# Designing a minibinder against ferredoxin

The target is a ferredoxin from Pseudomonadota.

Target sequence: MIQVTFITNGGKTVQAPPDSNLLRVSLREHGGIPFKCGGGLCGTCKCKVEQGRENTDAVKAKEKRHLSAEELEAGYRMACQTFVKGDVSVSW

Starting binder: HLHIYNLFKKFKKKMRKLMKKKKKKEMKKLIKKFMKKMKKMDKELYKKISLNMIVMMMKIEEGEEDMINMIELNMDIMEKRIKQWMARN

Predicted structure:
């Protein structure tokens, strides 16, 4: 089990299996990450990985349509496209 | 309103069976059939979940390794939208 912390939701911390989809964890545990689509077509699920970036999977091409190079460098990801293999904390 | 939720649960069960068998053509048919039913039953709810069904069809067509995860994610989103709709009505 790994930990996901939703900083913007009062630091709510939940456990999830390794390789969980970040938005799915938020939906299941009431984490509060905003959402609209689940396929990378909109920019609604944008979040910043504050800690644990090394525990996220590679940035997808679809994310680059909604995230500038500066946002990617700062740690922003599309939660619907992000899989986590270790502890992370996110804000939005 | 429980009737729509029960239809959605049956839809999820059928989708999961088809995903295990990787029957992409049948998955698309099931999604299209469910879309027609939802549009007839409640246009407002349909508007809230139609994008998710379109995304599922796109992921099936693309056939990428994340297809199963994206279908499950979109079904999770649809379920949340349906529950919110039920609570308001």
């Amino acid at each position: 089990m790994i930990q996901v912390t939703f900083i913007t939701n009062g630091g709510k911390t939940v456990q999830a299996p390794p390789d969980s989809n970040l938005l799915r964890v938020s939906l299941r545990e009431h984490g509060g990450i905003p959402f609209k689509c689940g396929g990378g077509l909109c920019g609604t699920c944008k979040c910043k990985v504050e800690q644990g970036r090394e525990n996220t999977d590679a940035v997808k091409a679809k994310e680059k349509r909604h995230l500038s190079a500066e946002e990617l460098e700062a740690g922003y990801r599309m939660a619907c496209q992000t899989f986590v293999k270790g502890d992370v904390s996110v804000s939005w | 309103h429980l009737h729509i939720y029960n239809l959605f649960k049956k839809f999820k069960k059928k989708m999961r069976k088809l995903m295990k068998k990787k029957k992409k053509k049948e998955m698309k048919k099931l999604i299209k059939k469910f879309m027609k039913k939802m549009k007839k039953m409640d246009k407002e709810l349909y508007k809230k979940i139609s994008l998710n069904m379109i995304v599922m069809m796109m992921k099936i067509e693309e056939g990428e390794e994340d297809m199963i995860n994206m279908i499950e994610l979109n079904m999770d989103i649809m379920e949340k939208r349906i529950k919110q709709w039920m609570a308001r009505n």

All structures and binding changes described here are computed predictions, not laboratory measurements.

## 1. D66R+N74Q

Is D66R+N74Q worth keeping? Yes, predicted binding improves. In a binder loop, Asp66 only grazes target Gln81, whereas Arg66 forms a salt bridge with target Asp19 and rests against Phe83. In the binder's fourth helix, Asn74 hydrogen-bonds to the target backbone at Gly38, and the longer Gln74 also reaches Cys37. Either substitution could contribute, and this candidate becomes the baseline.

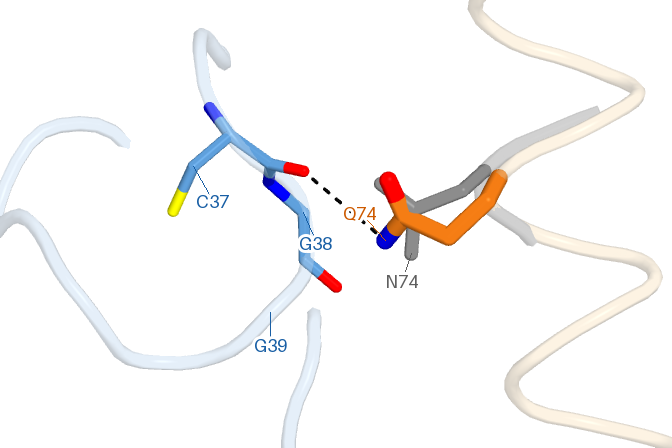
N74Q, with the old side chain gray, the new one orange, and target Cys37, Gly38 and Gly39 blue. Here and below, any dashes link polar atoms that lie close in one sampled model; only those that persist from model to model count as bonds in the text.

## 2. L73Q

With L73Q, is binding tightened or loosened? Greatly loosened, the prediction says. Binder Leu73, in the fourth helix, nestles among target Leu23, Arg24, Gly38 and Cys80. With glutamine, the binder cannot be placed reliably, perhaps because burying a polar amide there is costly.

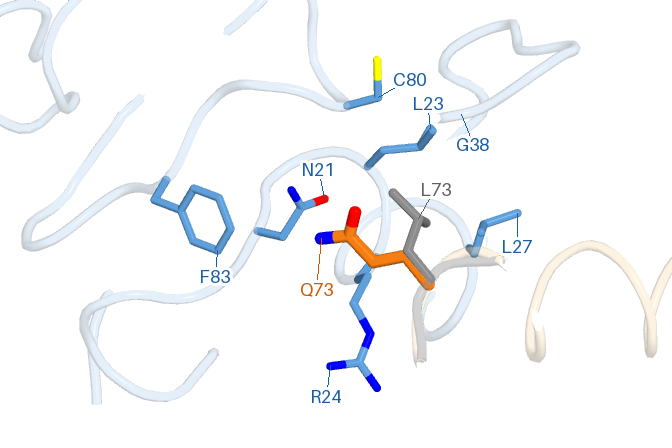
L73Q laid onto the baseline pose, near target Leu23, Arg24, Gly38 and Cys80.

## 3. R66D

What is the predicted effect of R66D on binding? Negative. Restoring the binder's aspartate removes the salt bridge to target Asp19 and most of the contact with Phe83. Since Gln74 stays in the binder, this suggests that Arg66 helps in its own right.

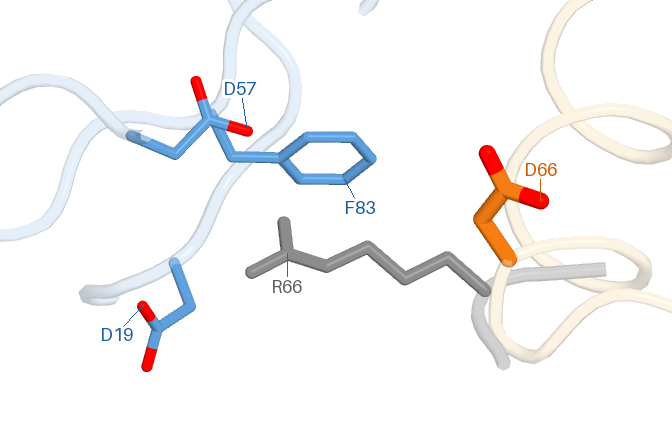
R66D beside target Asp19, Asp57 and Phe83.

## 4. K59W

What does K59W do to predicted affinity? It lowers it. Lys59, in the binder's third helix, lies near the similarly charged target Lys62. Tryptophan removes that repulsion but only brushes target Gly39, Lys62 and Gln81, while binder Arg66 comes near the positive target Lys60. The bulky ring seems to find little to hold.

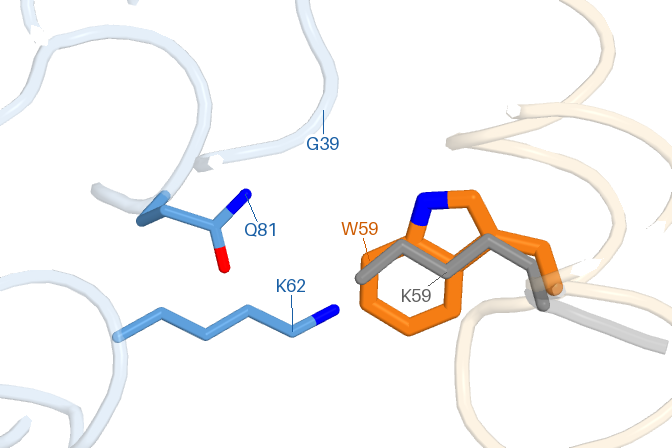
K59W beside target Gly39, Lys62 and Gln81.

## 5. I77N

Would I77N be worth adopting? No, predicted binding declines sharply. Ile77, in the binder's fourth helix, lies against target Phe35, and with asparagine no dependable bound arrangement emerges. A small polar group is probably a poor partner for that aromatic ring.

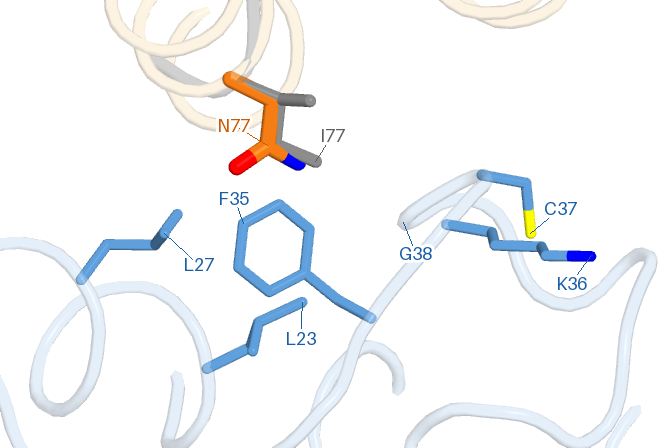
I77N laid onto the baseline pose, near target Leu23, Leu27 and Phe35.

## 6. K59E

Does K59E tighten or loosen binding? It tightens it in the model. Where binder Lys59 faces target Lys62 with a like charge, Glu59 makes a salt bridge. Given the tryptophan result, attraction appears to matter beyond simply removing repulsion. Glu59 joins the baseline.

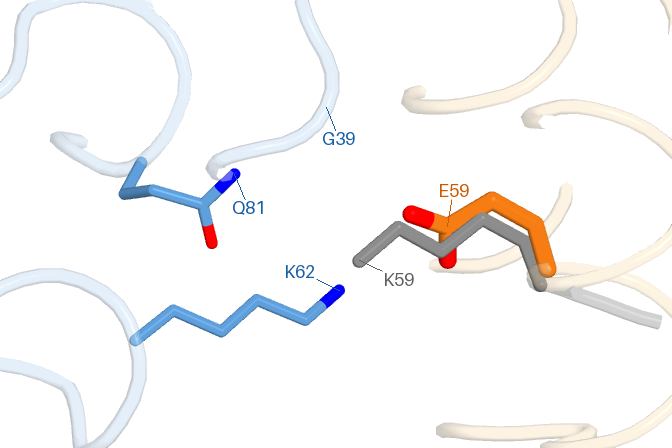
K59E beside target Gly39, Lys62 and Gln81.

## 7. K32I

How does K32I affect predicted binding? Negligibly. Position 32, in the binder's second helix, makes no lasting contact with the target as either residue, and the baseline keeps lysine.

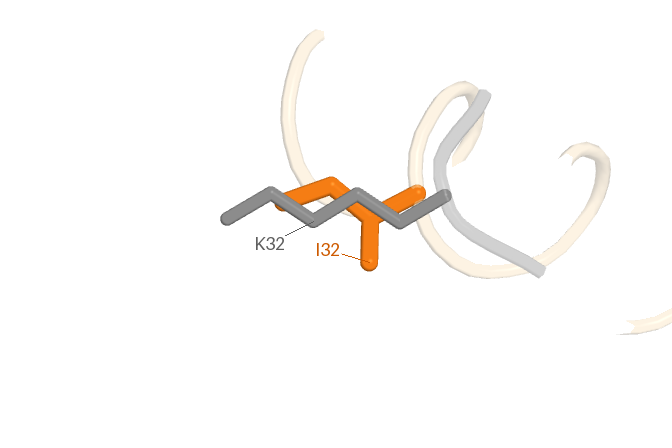
K32I, with no target residue close enough to draw.

## 8. I77L

What does I77L do to affinity? It is predicted to lower it. Binder Leu77 still meets target Phe35 and adds Leu27, but binder Asn52 loses its hydrogen bond to the backbone of target Cys37. With asparagine also disfavored, position 77 seems to need isoleucine's shape as well as its hydrophobicity.

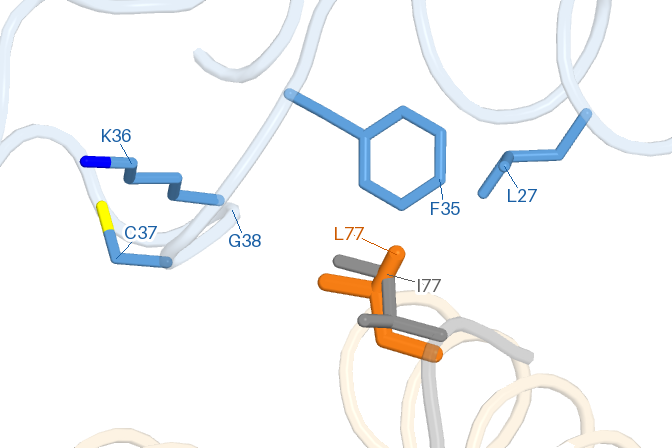
I77L beside target Leu27, Phe35 and Cys37.

## 9. N69L+R81F

Is N69L+R81F worth keeping? Not especially; predicted binding barely changes. In the binder's fourth helix, Leu69 retains contact with target Phe83 but gives up asparagine's hydrogen bond to Arg24. Binder Phe81 loses arginine's hydrogen bond to the target Lys36 backbone, still touches that residue, and adds Phe35. Elsewhere, binder Glu72 gains a salt bridge to target Arg24. Gains and losses may cancel, and the baseline stands.

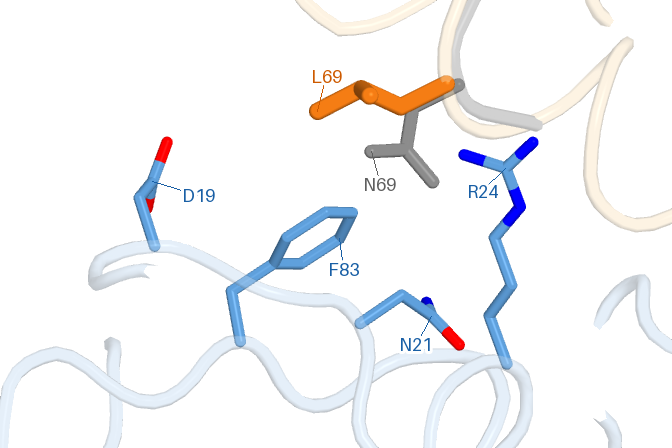
N69L beside target Asp19, Asn21, Arg24 and Phe83.

## 10. R66K+R81D

With R66K+R81D, is binding tighter or looser? Looser, by the look of the prediction. In the current baseline, binder Arg66 pairs with target Asp19 and Asp57, but lysine keeps only the Phe83 contact. Binder Asp81 loses arginine's hold on target Lys36. Either loss could be responsible.

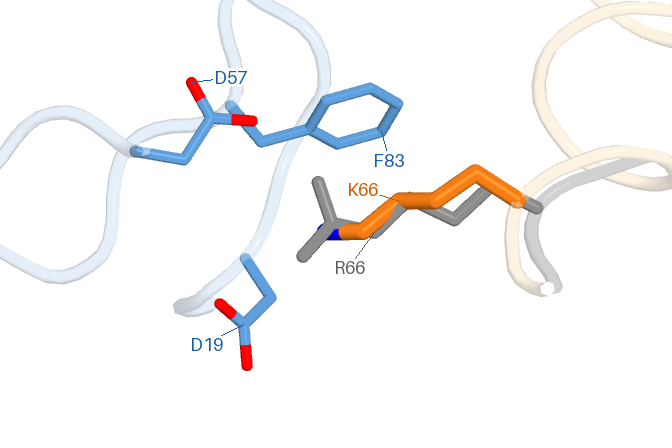
R66K beside target Asp19, Asp57 and Phe83.

## 11. R66M

What is the computed effect of R66M on binding? Negative. Binder Met66 still leans on target Phe83 but cannot form salt bridges with Asp19 and Asp57. Nonpolar contact alone apparently cannot replace arginine.

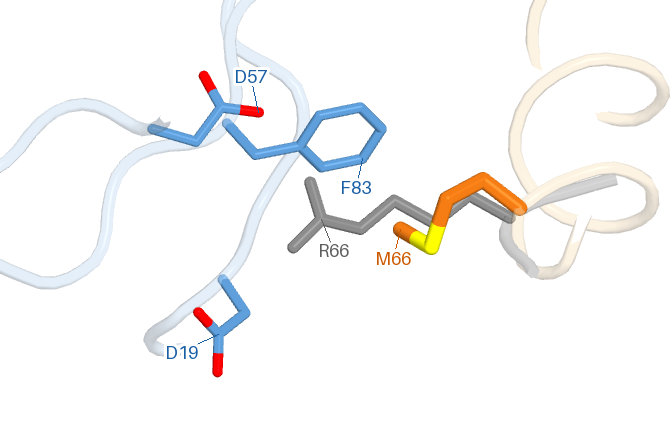
R66M beside target Asp19, Asp57 and Phe83.

## 12. R66D

What does R66D do to affinity now that the binder carries Glu59? It again lowers it in the model. Aspartate loses the bridges to target Asp19 and Asp57 and only skims Phe83. An acidic side chain is probably ill suited to this acidic patch.

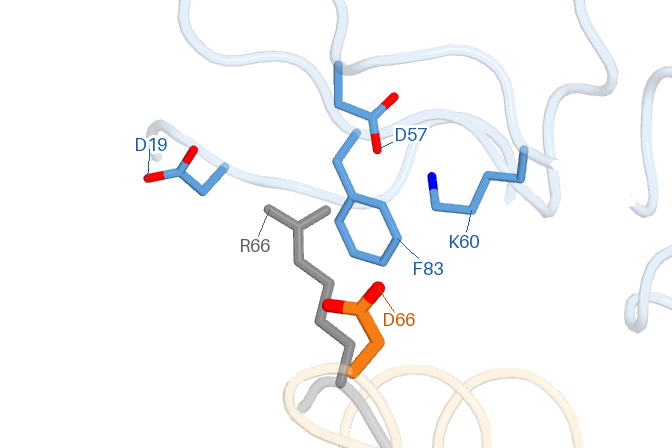
R66D beside target Asp19, Asp57, Lys60 and Phe83.

## 13. K80Y

Would K80Y be worth adopting? Yes, predicted binding improves greatly. Lys80, in the binder's fourth helix, touches target Phe35, while tyrosine covers Leu27 too. Its broad ring plausibly suits this hydrophobic surface better. Elsewhere, binder Glu72 gains a salt bridge to target Arg24, although binder Arg16 approaches that same positive residue and binder Arg66 lets go of target Asp57. Tyr80 enters the baseline.

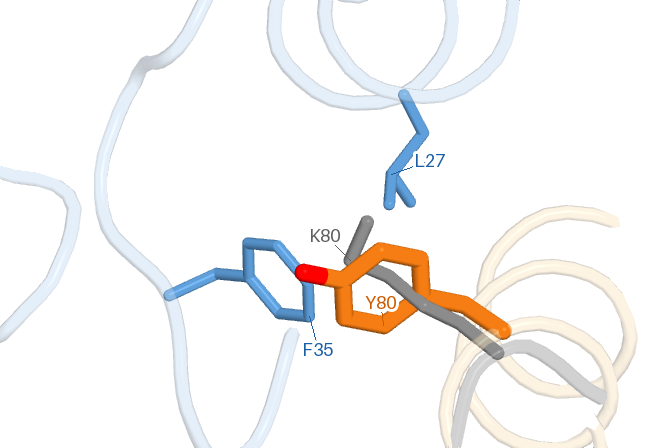
K80Y beside target Leu27 and Phe35.

## 14. N52Q+E64G

Does N52Q+E64G tighten or loosen binding? It is predicted to tighten it. Gln52, in the binder's third helix, hydrogen-bonds to the backbone of target Lys36 and Cys37 just as asparagine does. Binder loop position 64 has no regular target partner before or after. The contacts do not explain the gain, and both substitutions are carried forward.

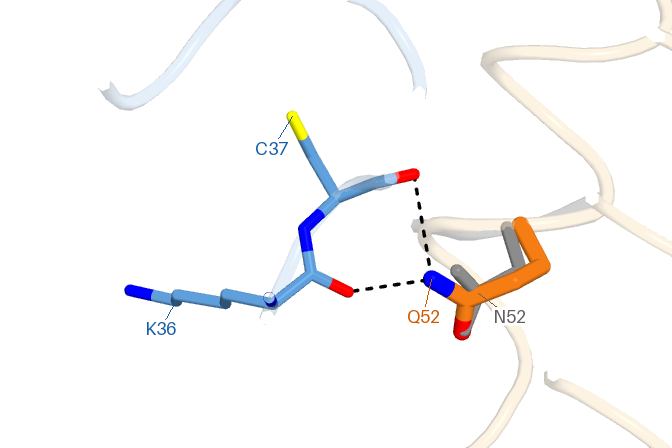
N52Q beside target Lys36 and Cys37.

## 15. K9L+K37M

What is the predicted effect of K9L+K37M on binding? Neutral. These positions, in the binder's first and second helices, do not consistently engage the target in either form. Neither substitution is kept.

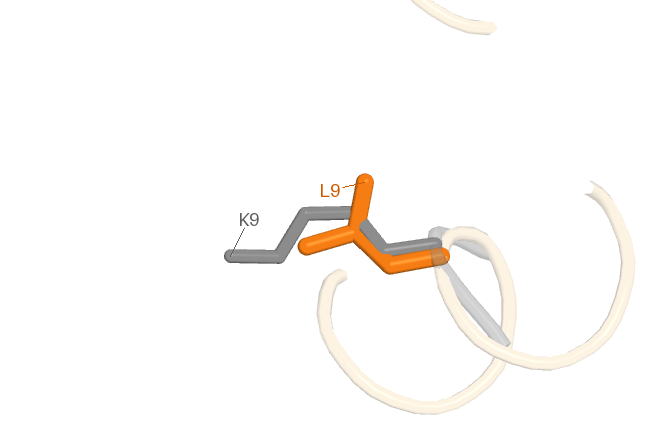
K9L, with no target residue close enough to draw.

## 16. L73M+Q74H

What does L73M+Q74H do to modelled affinity? It lowers it substantially. Binder Met73 keeps leucine's neighbors, but His74 merely rests against target Gly38, without glutamine's hydrogen bonds to the Cys37 and Gly38 backbone. Farther off, binder Met58 parts from target Leu41, and binder Glu59 loses its bridge to target Lys62. The missing hydrogen bonds are a plausible cause, though this candidate cannot separate the substitutions.

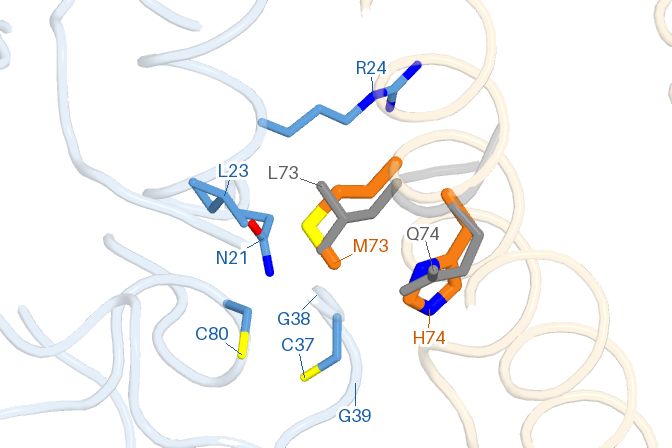
L73M+Q74H near target Leu23, Arg24, Cys37, Gly38 and Cys80.

## 17. Q52V+D76Y

Is Q52V+D76Y worth keeping? No, predicted binding declines. The side chain of binder Val52 cannot make glutamine's hydrogen bonds to target Lys36 and Cys37. In the binder's fourth helix, Tyr76 trades aspartate's salt bridge with target Arg24 for contact with Leu27 and Arg28. The new packing seems not to repay the combined polar losses.

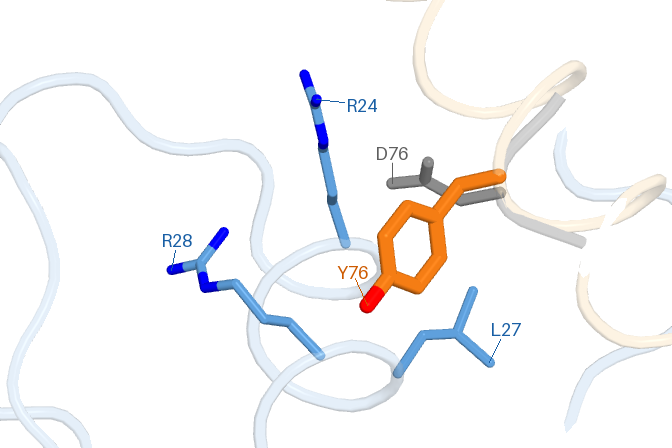
D76Y beside target Arg24, Leu27 and Arg28.

## 18. K9L

With K9L alone, is binding tightened or loosened? Seemingly neither, according to the prediction. Binder position 9 again finds no lasting partner on the target, and lysine stays.

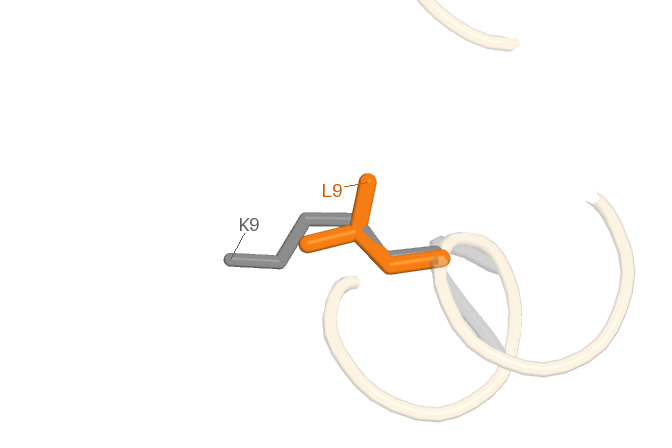
K9L, with no target residue near enough to show.

## 19. M19I+M57L

What is the computed effect of M19I+M57L on binding? Neutral. These positions, in the binder's first and third helices, make no persistent target contact before or after. Binder Asp76 loses its packing against target Arg24 at no evident cost, and the baseline is unchanged.

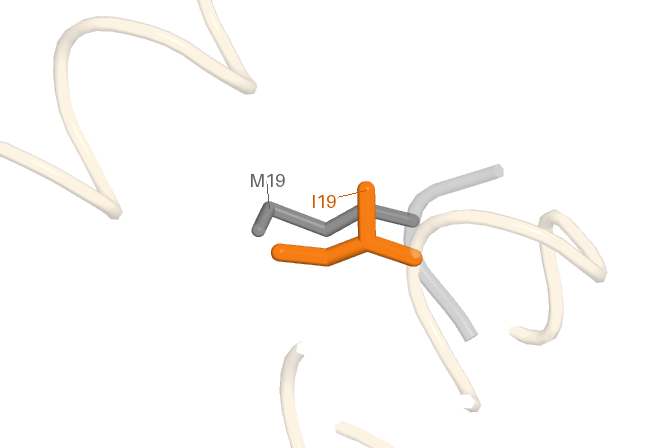
M19I, with no target residue close enough to draw.

## What this target wants from a binder

The best design carries N52Q+K59E+E64G+D66R+N74Q+K80Y and is predicted to bind far better than the starting binder, with a confidently modelled interface.

Final binder: HLHIYNLFKKFKKKMRKLMKKKKKKEMKKLIKKFMKKMKKMDKELYKKISLQMIVMMMEIEEGGERMINMIELQMDIMEYRIKQWMARN

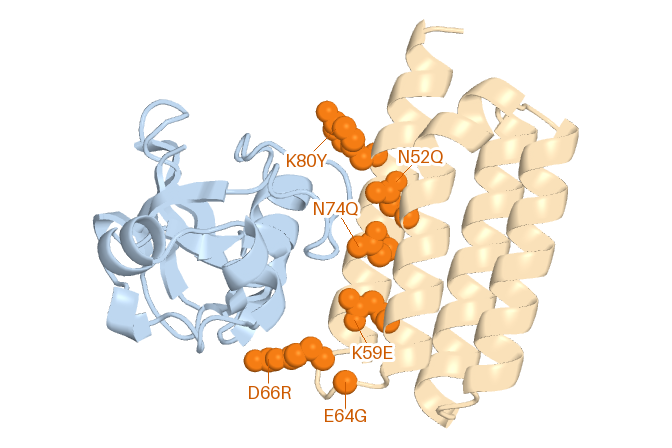
The final complex, with the target pale blue, the binder pale orange and side chains that differ from the start as orange spheres.

The predictions favor a hydrophobic face on the binder's fourth helix: Leu73 against target Leu23 and Cys80, Ile77 against target Phe35, and aromatic Tyr80 across target Leu27 and Phe35.

Around that face, they favor complementary charges. Binder Glu59 and Glu62 pair with target Lys62, and binder Glu72 and Asp76 with target Arg24. Binder Arg66 engages target Asp19 and Phe83, outperforming methionine and aspartate. Glutamines at binder positions 52 and 74 hydrogen-bond to the target backbone from Lys36 to Gly38, though neither is tested alone.

The predictions argue against polar amides at binder positions 73 and 77, even leucine at 77, and lysine or tryptophan at 59. Candidates that give up the backbone hydrogen bonds from 52 or 74 also fare worse, while hydrophobic substitutions away from the interface bring no expected gain.